Biochemist: What surface of the target does this nanobody cover?

Structural biologist: A patch of strands and adjoining loops on a DUF1579 domain-containing protein from Alphaproteobacteria. The structures and binding outcomes are all computed, with no experiment behind them.

Biochemist: The target sequence is MFEGEATCWNILGGVGSVEELRIPSRNFSGMGLRLLDMTTFVWSDFWVNAKSGVLTTPGQTGSFENGVGIFGADDMDGDKPIKVRGIWDQITPTSCRWSQAVSRDGGRTWDENWIMQWTRVS

The starting nanobody is QVQLVESGGGLVQAGGSLRLSCAASGYALDNYAFGWFRQAPGKEREGVAAMIWSSGRTLYADSVKGRFTISRDKGKNTVYLQMDSLKPEDTATYYCAAVNIVDFLTRGPHWGQGTQVTVSS

Predicted starting complex, target first:
Amino acid sequence: MFEGEATCWNILGGVGSVEELRIPSRNFSGMGLRLLDMTTFVWSDFWVNAKSGVLTTPGQTGSFENGVGIFGADDMDGDKPIKVRGIWDQITPTSCRWSQAVSRDGGRTWDENWIMQWTRVS
Amino acid sequence: QVQLVESGGGLVQAGGSLRLSCAASGYALDNYAFGWFRQAPGKEREGVAAMIWSSGRTLYADSVKGRFTISRDKGKNTVYLQMDSLKPEDTATYYCAAVNIVDFLTRGPHWGQGTQVTVSS
Repeated sequence: MFEGEATCWNILGGVGSVEELRIPSRNFSGMGLRLLDMTTFVWSDFWVNAKSGVLTTPGQTGSFENGVGIFGADDMDGDKPIKVRGIWDQITPTSCRWSQAVSRDGGRTWDENWIMQWTRVS
Repeated sequence: QVQLVESGGGLVQAGGSLRLSCAASGYALDNYAFGWFRQAPGKEREGVAAMIWSSGRTLYADSVKGRFTISRDKGKNTVYLQMDSLKPEDTATYYCAAVNIVDFLTRGPHWGQGTQVTVSS
């Protein structure tokens, strides 16, 4: 377990949202960029790691239903195709949970590999 | 959360007009973008028009520009789609949708149940 901080703000009149994530103990930082496609009402979630400066494209797409946000994309582990999934859940006005999972069997089973518990700084 | 109820669909001859309404209930509509989408049998749902509630900024599909107009009445919490110069290819079930653009953890989209528009030749 380790602590990090994020600063979030809306851009483009709400069509966009930016999150800067900082985890100094791991020498890790990056930016999440969320964009609403106004022609489909589907959100895309993009990431850039500070070490590379290269935005990950295509982003993960998804939506929120019943207080749960599910975002996903196809990706590669070396030359092997995988699926990646991010889930936002346990959402309250002051807290939420995000988890990331990978599937190596076309989405039949999922291995969680990153969990973040968020709380709003008072 | 936003609840959406569409109305105003029906049968109309080509060249005619219809006005669809989407009654929205919920809090803080200023936090939402609204859209009209349509789906014909055997086809994927496609976006028709969209609007940011607070600013009134709009976006239209190329196929409907100059014929369709999205608008709102803040006093009635209603979004409209005025459809003019209707063509048989406009025949579809029309859906109203809303997405929260301020609070990303409750973003939706939320969908209405749809209203049928049929344009005869």

Where does it sit?

Structural biologist: Numbering runs sequentially along each chain, without an antibody scheme. Binder Phe37, Ala50, Ala97, Val99 and Pro109 gather around target Phe41, while Phe104 and Leu105 in CDR3 lie against target Phe64 and Trp88.

Biochemist: What's the binding verdict on A50W with R57Y?

Structural biologist: Unfavorable: weaker predicted binding. In CDR2, Ala50 rests on target Phe41 and Arg57 grazes target Leu12 and Val15. The candidate cannot be placed reliably, so crowding by tryptophan is only a guess. The start remains the running best.

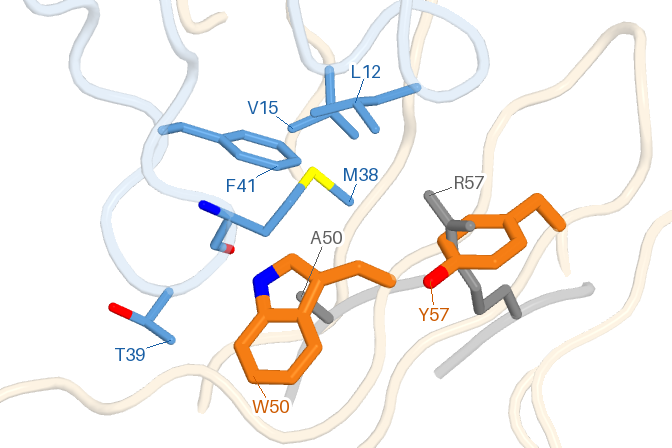
A50W and R57Y near target Val15, Met38 and Phe41, with old side chains gray, new ones orange and target residues blue. Throughout, dashed lines are the polar contacts of just the one model drawn; the text follows the consensus of the predictions, so the two can differ.

Biochemist: Do I52L, V99F and R107N weaken or strengthen the association?

Structural biologist: They weaken it greatly in the prediction. Ile52 only skims the target, but Val99 nestles among target Leu36, Phe41 and Trp43, and Arg107 leans on that tryptophan. Phenylalanine may be too bulky there, though this model is also too uncertain to show new contacts.

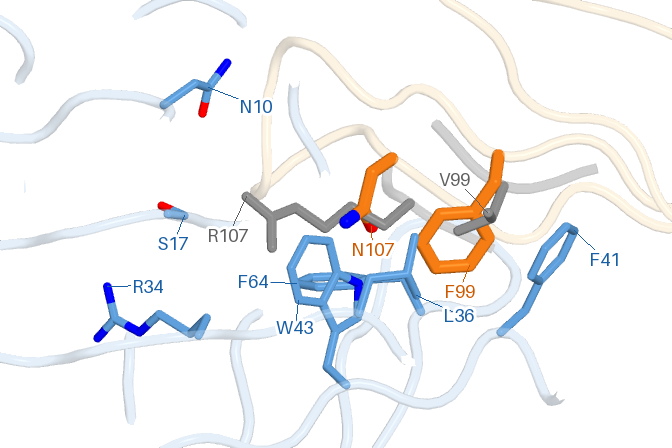
V99F and R107N with target Leu36, Phe41 and Trp43.

Biochemist: Are R107W and P109R predicted to strengthen or weaken binding?

Structural biologist: To strengthen it, making this the running best. Trp107 gives up target Trp43 and just brushes Phe64. Where proline simply touched target Phe41, Arg109 adds hydrogen bonds to Ser63 and the backbones of Thr40, Phe41 and Phe64, plus a salt bridge to Glu65. Binder Asp103 also pairs with target Arg120. Arginine's reach and hydrogen-bond donors plausibly help, though neither edit is isolated.

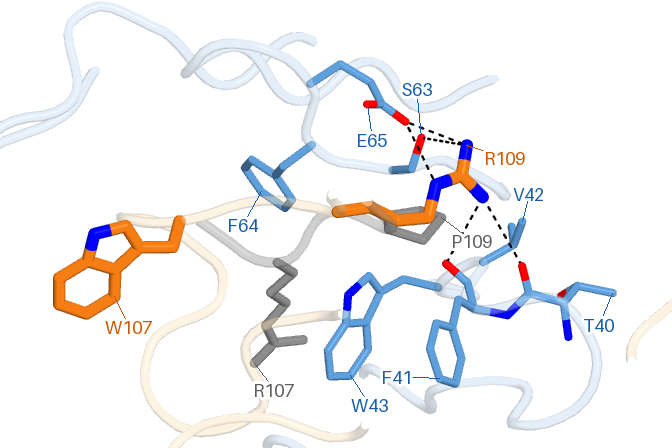
P109R and R107W with target Thr40, Phe41, Ser63, Phe64 and Glu65.

Biochemist: What's the verdict on A97V, I101L and G108Y?

Structural biologist: Unfavorable, with weaker binding expected. In CDR3, Val97 still meets target Phe41, Leu101 still meets Gly14, and Tyr108 gains contact with Phe64. Binder Arg109 loses its bond to target Thr40, but the contacts offer little other explanation.

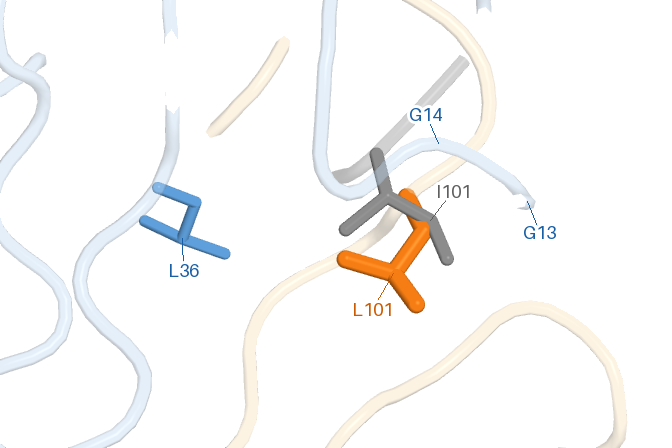
I101L beside target Gly13, Gly14 and Leu36.

Biochemist: Do L105F, W107R and G108E weaken or strengthen the association?

Structural biologist: They strengthen it greatly in the model, and all three carry forward. Position 105 leaves target Phe64 and Trp88 to lie along Thr94, Ser95, Cys96, Trp118 and Arg120, a surface that may suit a flat ring. The restored Arg107 hydrogen-bonds to target Asn10 and Ser17 and contacts Trp43 and Phe64, despite the like charge of nearby Arg34. Glu108 reaches the target backbone at Asn66 and Gly67, which glycine did not.

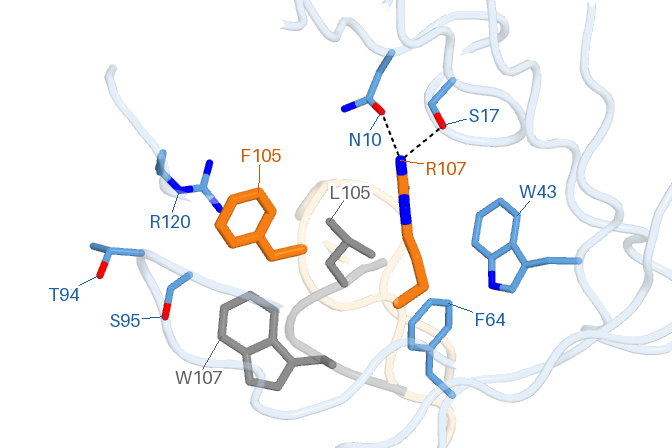
L105F and W107R with target Asn10, Ser17, Trp43, Thr94 and Arg120.

Biochemist: Are V99L, F104L and T106I predicted to strengthen or weaken binding?

Structural biologist: To weaken it sharply, so the running best stands. Leu99 keeps valine's partners, and position 106 trades target Ile91 for Pro93. Leu104 retains target Cys8 and Trp9 but loses Asn10 and Ser17, perhaps because it covers less surface than the ring.

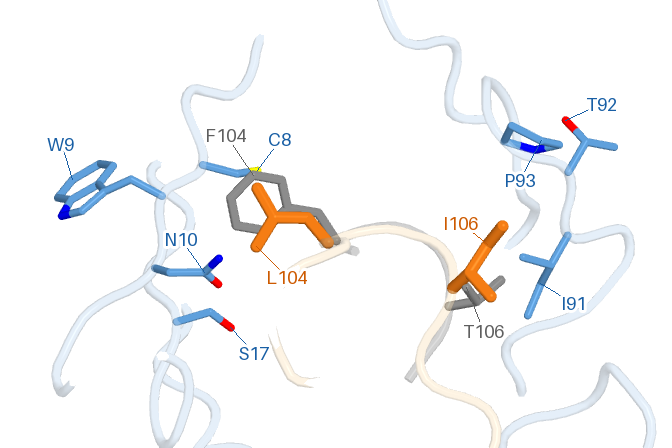
F104L and T106I with target Cys8, Trp9, Ile91 and Pro93.

Biochemist: What's the verdict on F104I with R107F?

Structural biologist: Unfavorable: predicted binding drops. Ile104 moves from the area of target Cys8 toward Arg34, Phe64 and Trp88. Phe107 keeps the aromatic neighbors and removes the like charge, but cannot hydrogen-bond to target Asn10 and Ser17. Either edit could be responsible.

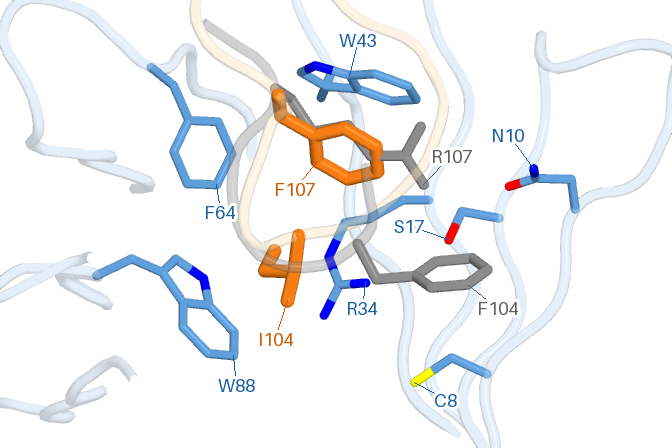
R107F and F104I with target Asn10, Ser17, Arg34 and Trp88.

Biochemist: Do L59F and I101S weaken or strengthen the association?

Structural biologist: They weaken it considerably, as modelled. Phe59 in CDR2 meets target Met38 more fully than leucine does. Ser101 gains a hydrogen bond to the backbone of target Gly14 but loses Trp43. That bond may be poor compensation for isoleucine's hydrophobic contact.

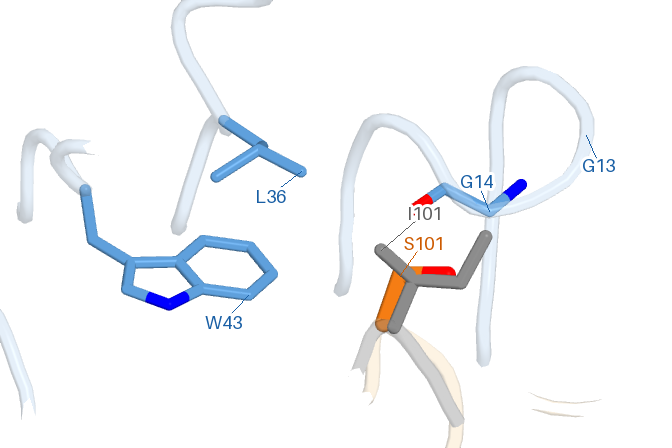
I101S with target Gly14, Leu36 and Trp43.

Biochemist: Are N100W, T106W and R107Y predicted to strengthen or weaken binding?

Structural biologist: To weaken it by a wide margin. The tryptophans find no new partners: position 100 still grazes target Trp43, and 106 still touches Ile91. Tyr107 keeps the bond to target Ser17 but loses Asn10, so its hydroxyl seems only a partial substitute for arginine.

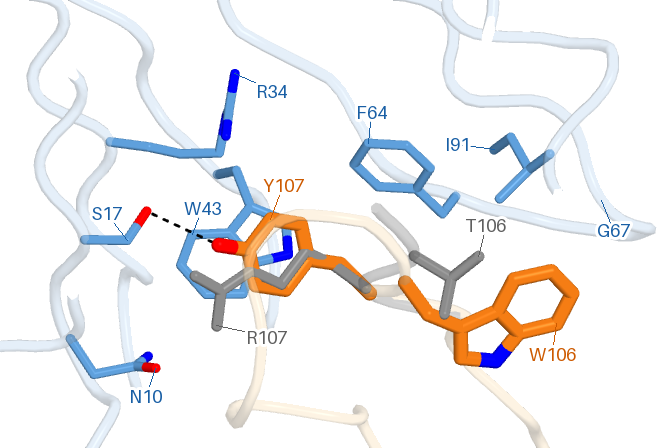
R107Y and T106W with target Asn10, Ser17, Trp43 and Ile91.

Biochemist: What's the verdict on V99I with F105S?

Structural biologist: Very unfavorable: much weaker computed binding. Ile99 keeps the same neighbors, whereas Ser105 abandons the ring's broad contact and merely skims target Ile91, Thr92 and Pro93. The bridge from binder Asp103 to target Arg120 also disappears. Losing the ring is the likelier cause.

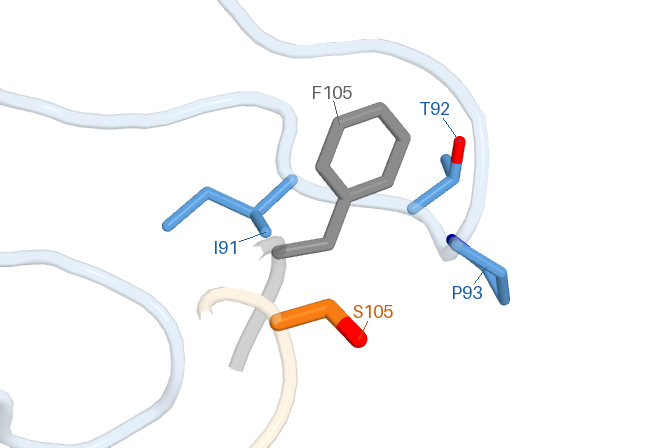
F105S near target Ile91, Thr92 and Pro93, with the old binder laid onto the new pose.

Biochemist: Do F34K and R107L weaken or strengthen the association?

Structural biologist: They weaken it in the prediction. Position 34 in CDR1 hardly reaches target Phe41 either way. Leu107 contacts target Arg34, Trp43 and Phe64 but lacks the bonds to Asn10 and Ser17, again suggesting that hydrophobic contact supplies only part of what arginine offers.

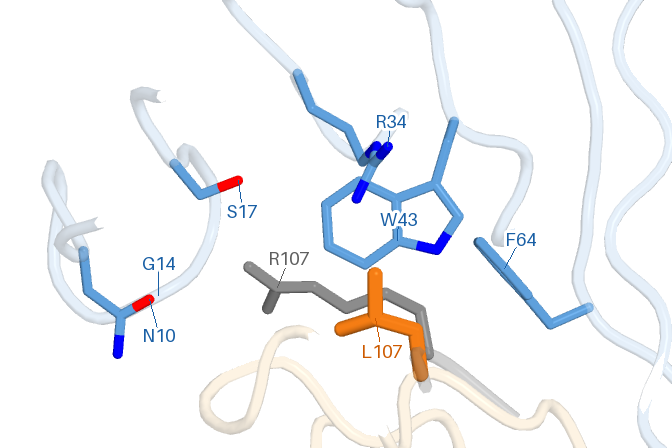
R107L with target Asn10, Ser17, Arg34, Trp43 and Phe64.

Biochemist: Are S55N, F105L and E108G predicted to strengthen or weaken binding?

Structural biologist: To weaken it greatly. Position 55 in CDR2 makes no lasting contact before or after. Leu105 returns to target Phe64 and Trp88, and Gly108 loses the bonds to Asn66 and Gly67. Since binder Arg107 remains, it probably does not explain the earlier large gain by itself.

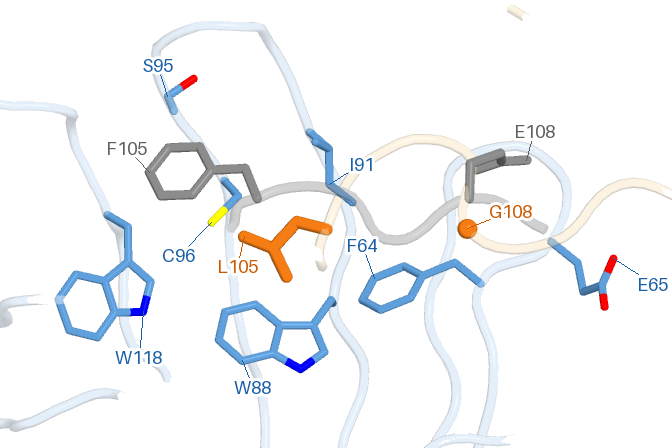
F105L and E108G with target Phe64, Glu65, Trp88 and Trp118.

Biochemist: What's the verdict on V102A with T106S?

Structural biologist: Favorable: stronger predicted binding, and a new running best. Ala102 keeps valine's backbone hydrogen bond to target Asn10, while Ser106 lets go of Ile91. Binder Ile101 gains its own backbone bond to target Asn10, and binder Phe104 exchanges target Trp9 and Asn10 for Glu19 and Trp88. Smaller side chains may let the loop settle differently.

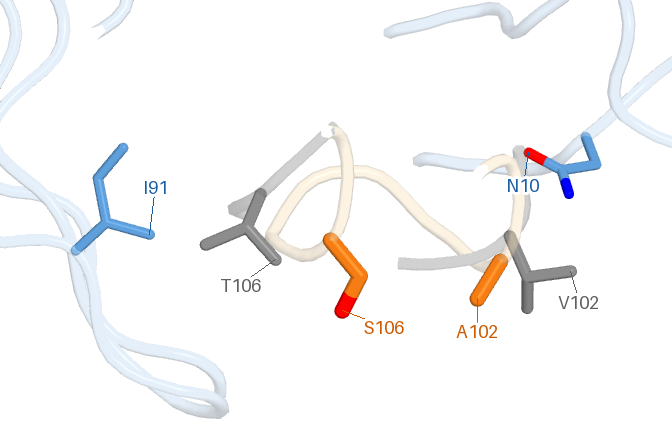
V102A and T106S with target Asn10 and Ile91.

Biochemist: Do L59S, A98L and R109L weaken or strengthen the association?

Structural biologist: They weaken it markedly in the model. Positions 59 and 98 stay marginal contacts. Leu109 touches target Phe41 and keeps the backbone bond to Phe64, but forfeits the hydrogen bonds to Phe41 and Ser63 and the Glu65 salt bridge. A hydrocarbon side chain cannot supply those, which may explain the drop.

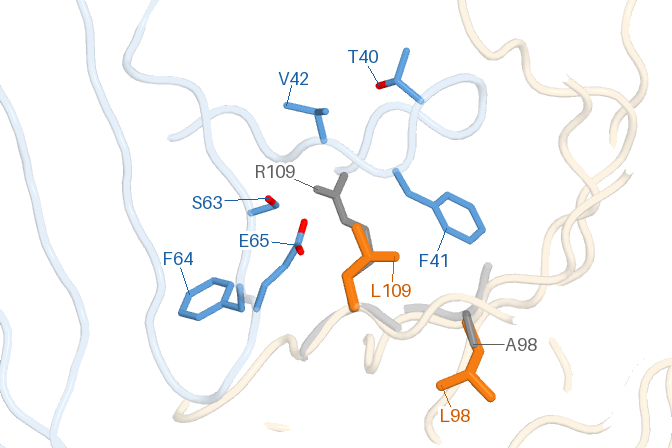
R109L and A98L with target Phe41, Ser63, Phe64 and Glu65.

Biochemist: Are G35V, A50W and R109F predicted to strengthen or weaken binding?

Structural biologist: To weaken it severely, and the pose shifts. Val35 in CDR1 presses closer to target Phe41. Trp50 leaves that residue for target Gly14, Val15, Leu36 and Met38, bonding to the Gly13 backbone. Phe109 swaps arginine's polar network for target Leu36, Phe41 and Trp43. The added bulk may displace the binder despite these new contacts.

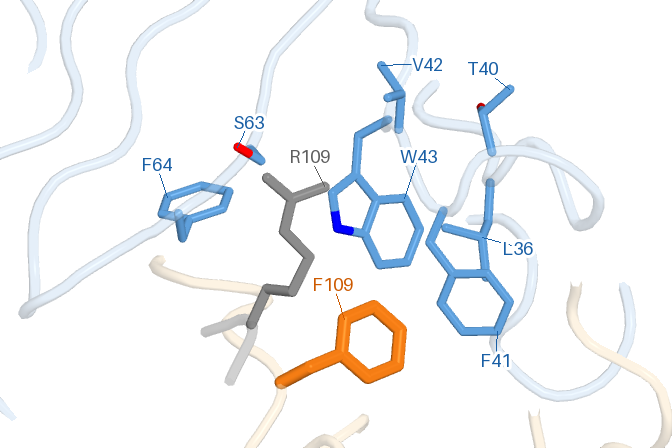
R109F with target Leu36, Phe41, Trp43 and Ser63.

Biochemist: What's the verdict on G35S with F104I?

Structural biologist: Strongly unfavorable: far weaker binding is expected. Ser35 adds contact with target Phe41, where glycine leaves room. Ile104 keeps target Cys8 but exchanges Glu19, Trp88 and Trp118 for Trp9 and Asn10. Crowding and lost aromatic contact are both plausible causes.

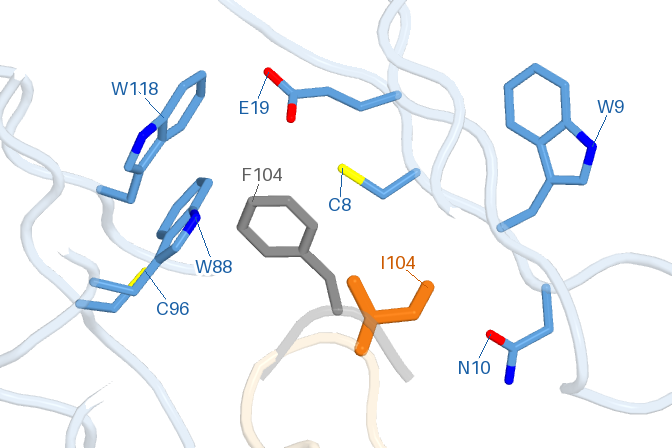
F104I with target Cys8, Glu19, Trp88 and Trp118.

Biochemist: Do F105T and R109Q weaken or strengthen the association?

Structural biologist: They weaken it greatly, as computed. Thr105 only brushes target Ile91 and Thr92, losing the ring's whole footprint. Gln109 retains just the backbone bond to target Phe64. Being shorter and uncharged, glutamine seems unable to replace arginine despite its polarity.

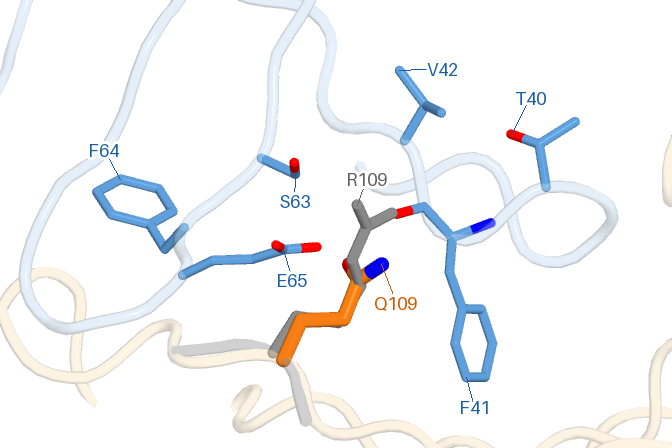
R109Q with target Phe41, Ser63, Phe64 and Glu65.

Biochemist: Are F104M and E108Y predicted to strengthen or weaken binding?

Structural biologist: To weaken it. Met104 lies along target Cys8, Trp9, Asn10 and Ser17, away from Trp88 and Trp118. Tyr108 touches target Phe64, Glu65 and Gly67 but loses glutamate's hydrogen bonds to the backbone. Either loss could matter.

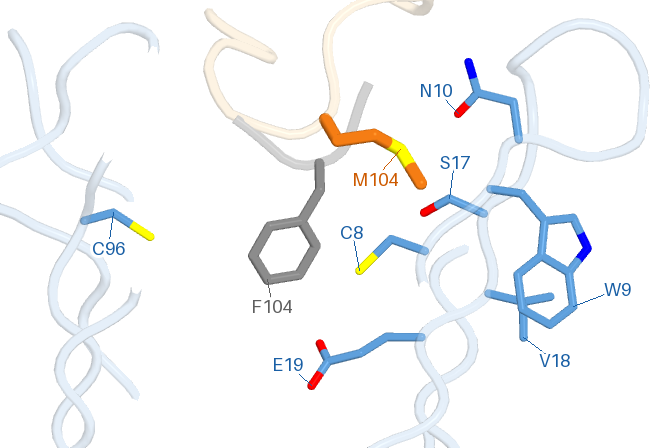
F104M with target Cys8, Trp9, Asn10 and Ser17.

Biochemist: Which design comes out best overall?

Structural biologist: The one carrying V102A, L105F, T106S, G108E and P109R, all in CDR3. Its interface is confidently modelled, and its predicted binding is far stronger than the start's. Its sequence is QVQLVESGGGLVQAGGSLRLSCAASGYALDNYAFGWFRQAPGKEREGVAAMIWSSGRTLYADSVKGRFTISRDKGKNTVYLQMDSLKPEDTATYYCAAVNIADFFSRERHWGQGTQVTVSS

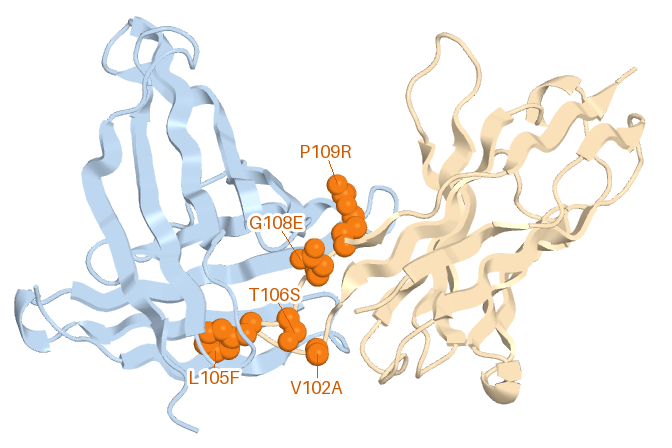
The whole final complex, with the target pale blue, the binder pale orange and side chains that differ from the start as orange spheres.

Biochemist: So what does this target want from a binder?

Structural biologist: The predictions favor a CDR3 combining aromatic coverage with well-placed polar groups, though edits always come in groups, so individual preferences are inferences. Binder Phe104 covers target Cys8, Trp88 and Trp118, and Phe105 covers Pro93 through Cys96. Arg107 bonds to target Asn10 and Ser17, Glu108 to the backbone at Asn66 and Gly67, and Arg109 to Ser63 and Glu65, while Asp103 pairs with target Arg120.

They also favor modest hydrophobic side chains at binder Val99 and Ile101 against target Trp43, and small residues at 102 and 106. They disfavor replacing either phenylalanine with a nonaromatic residue, giving up the polar contacts at 107 through 109, or adding bulk at binder Gly35, Ala50, Ala97 and Val99, around target Phe41.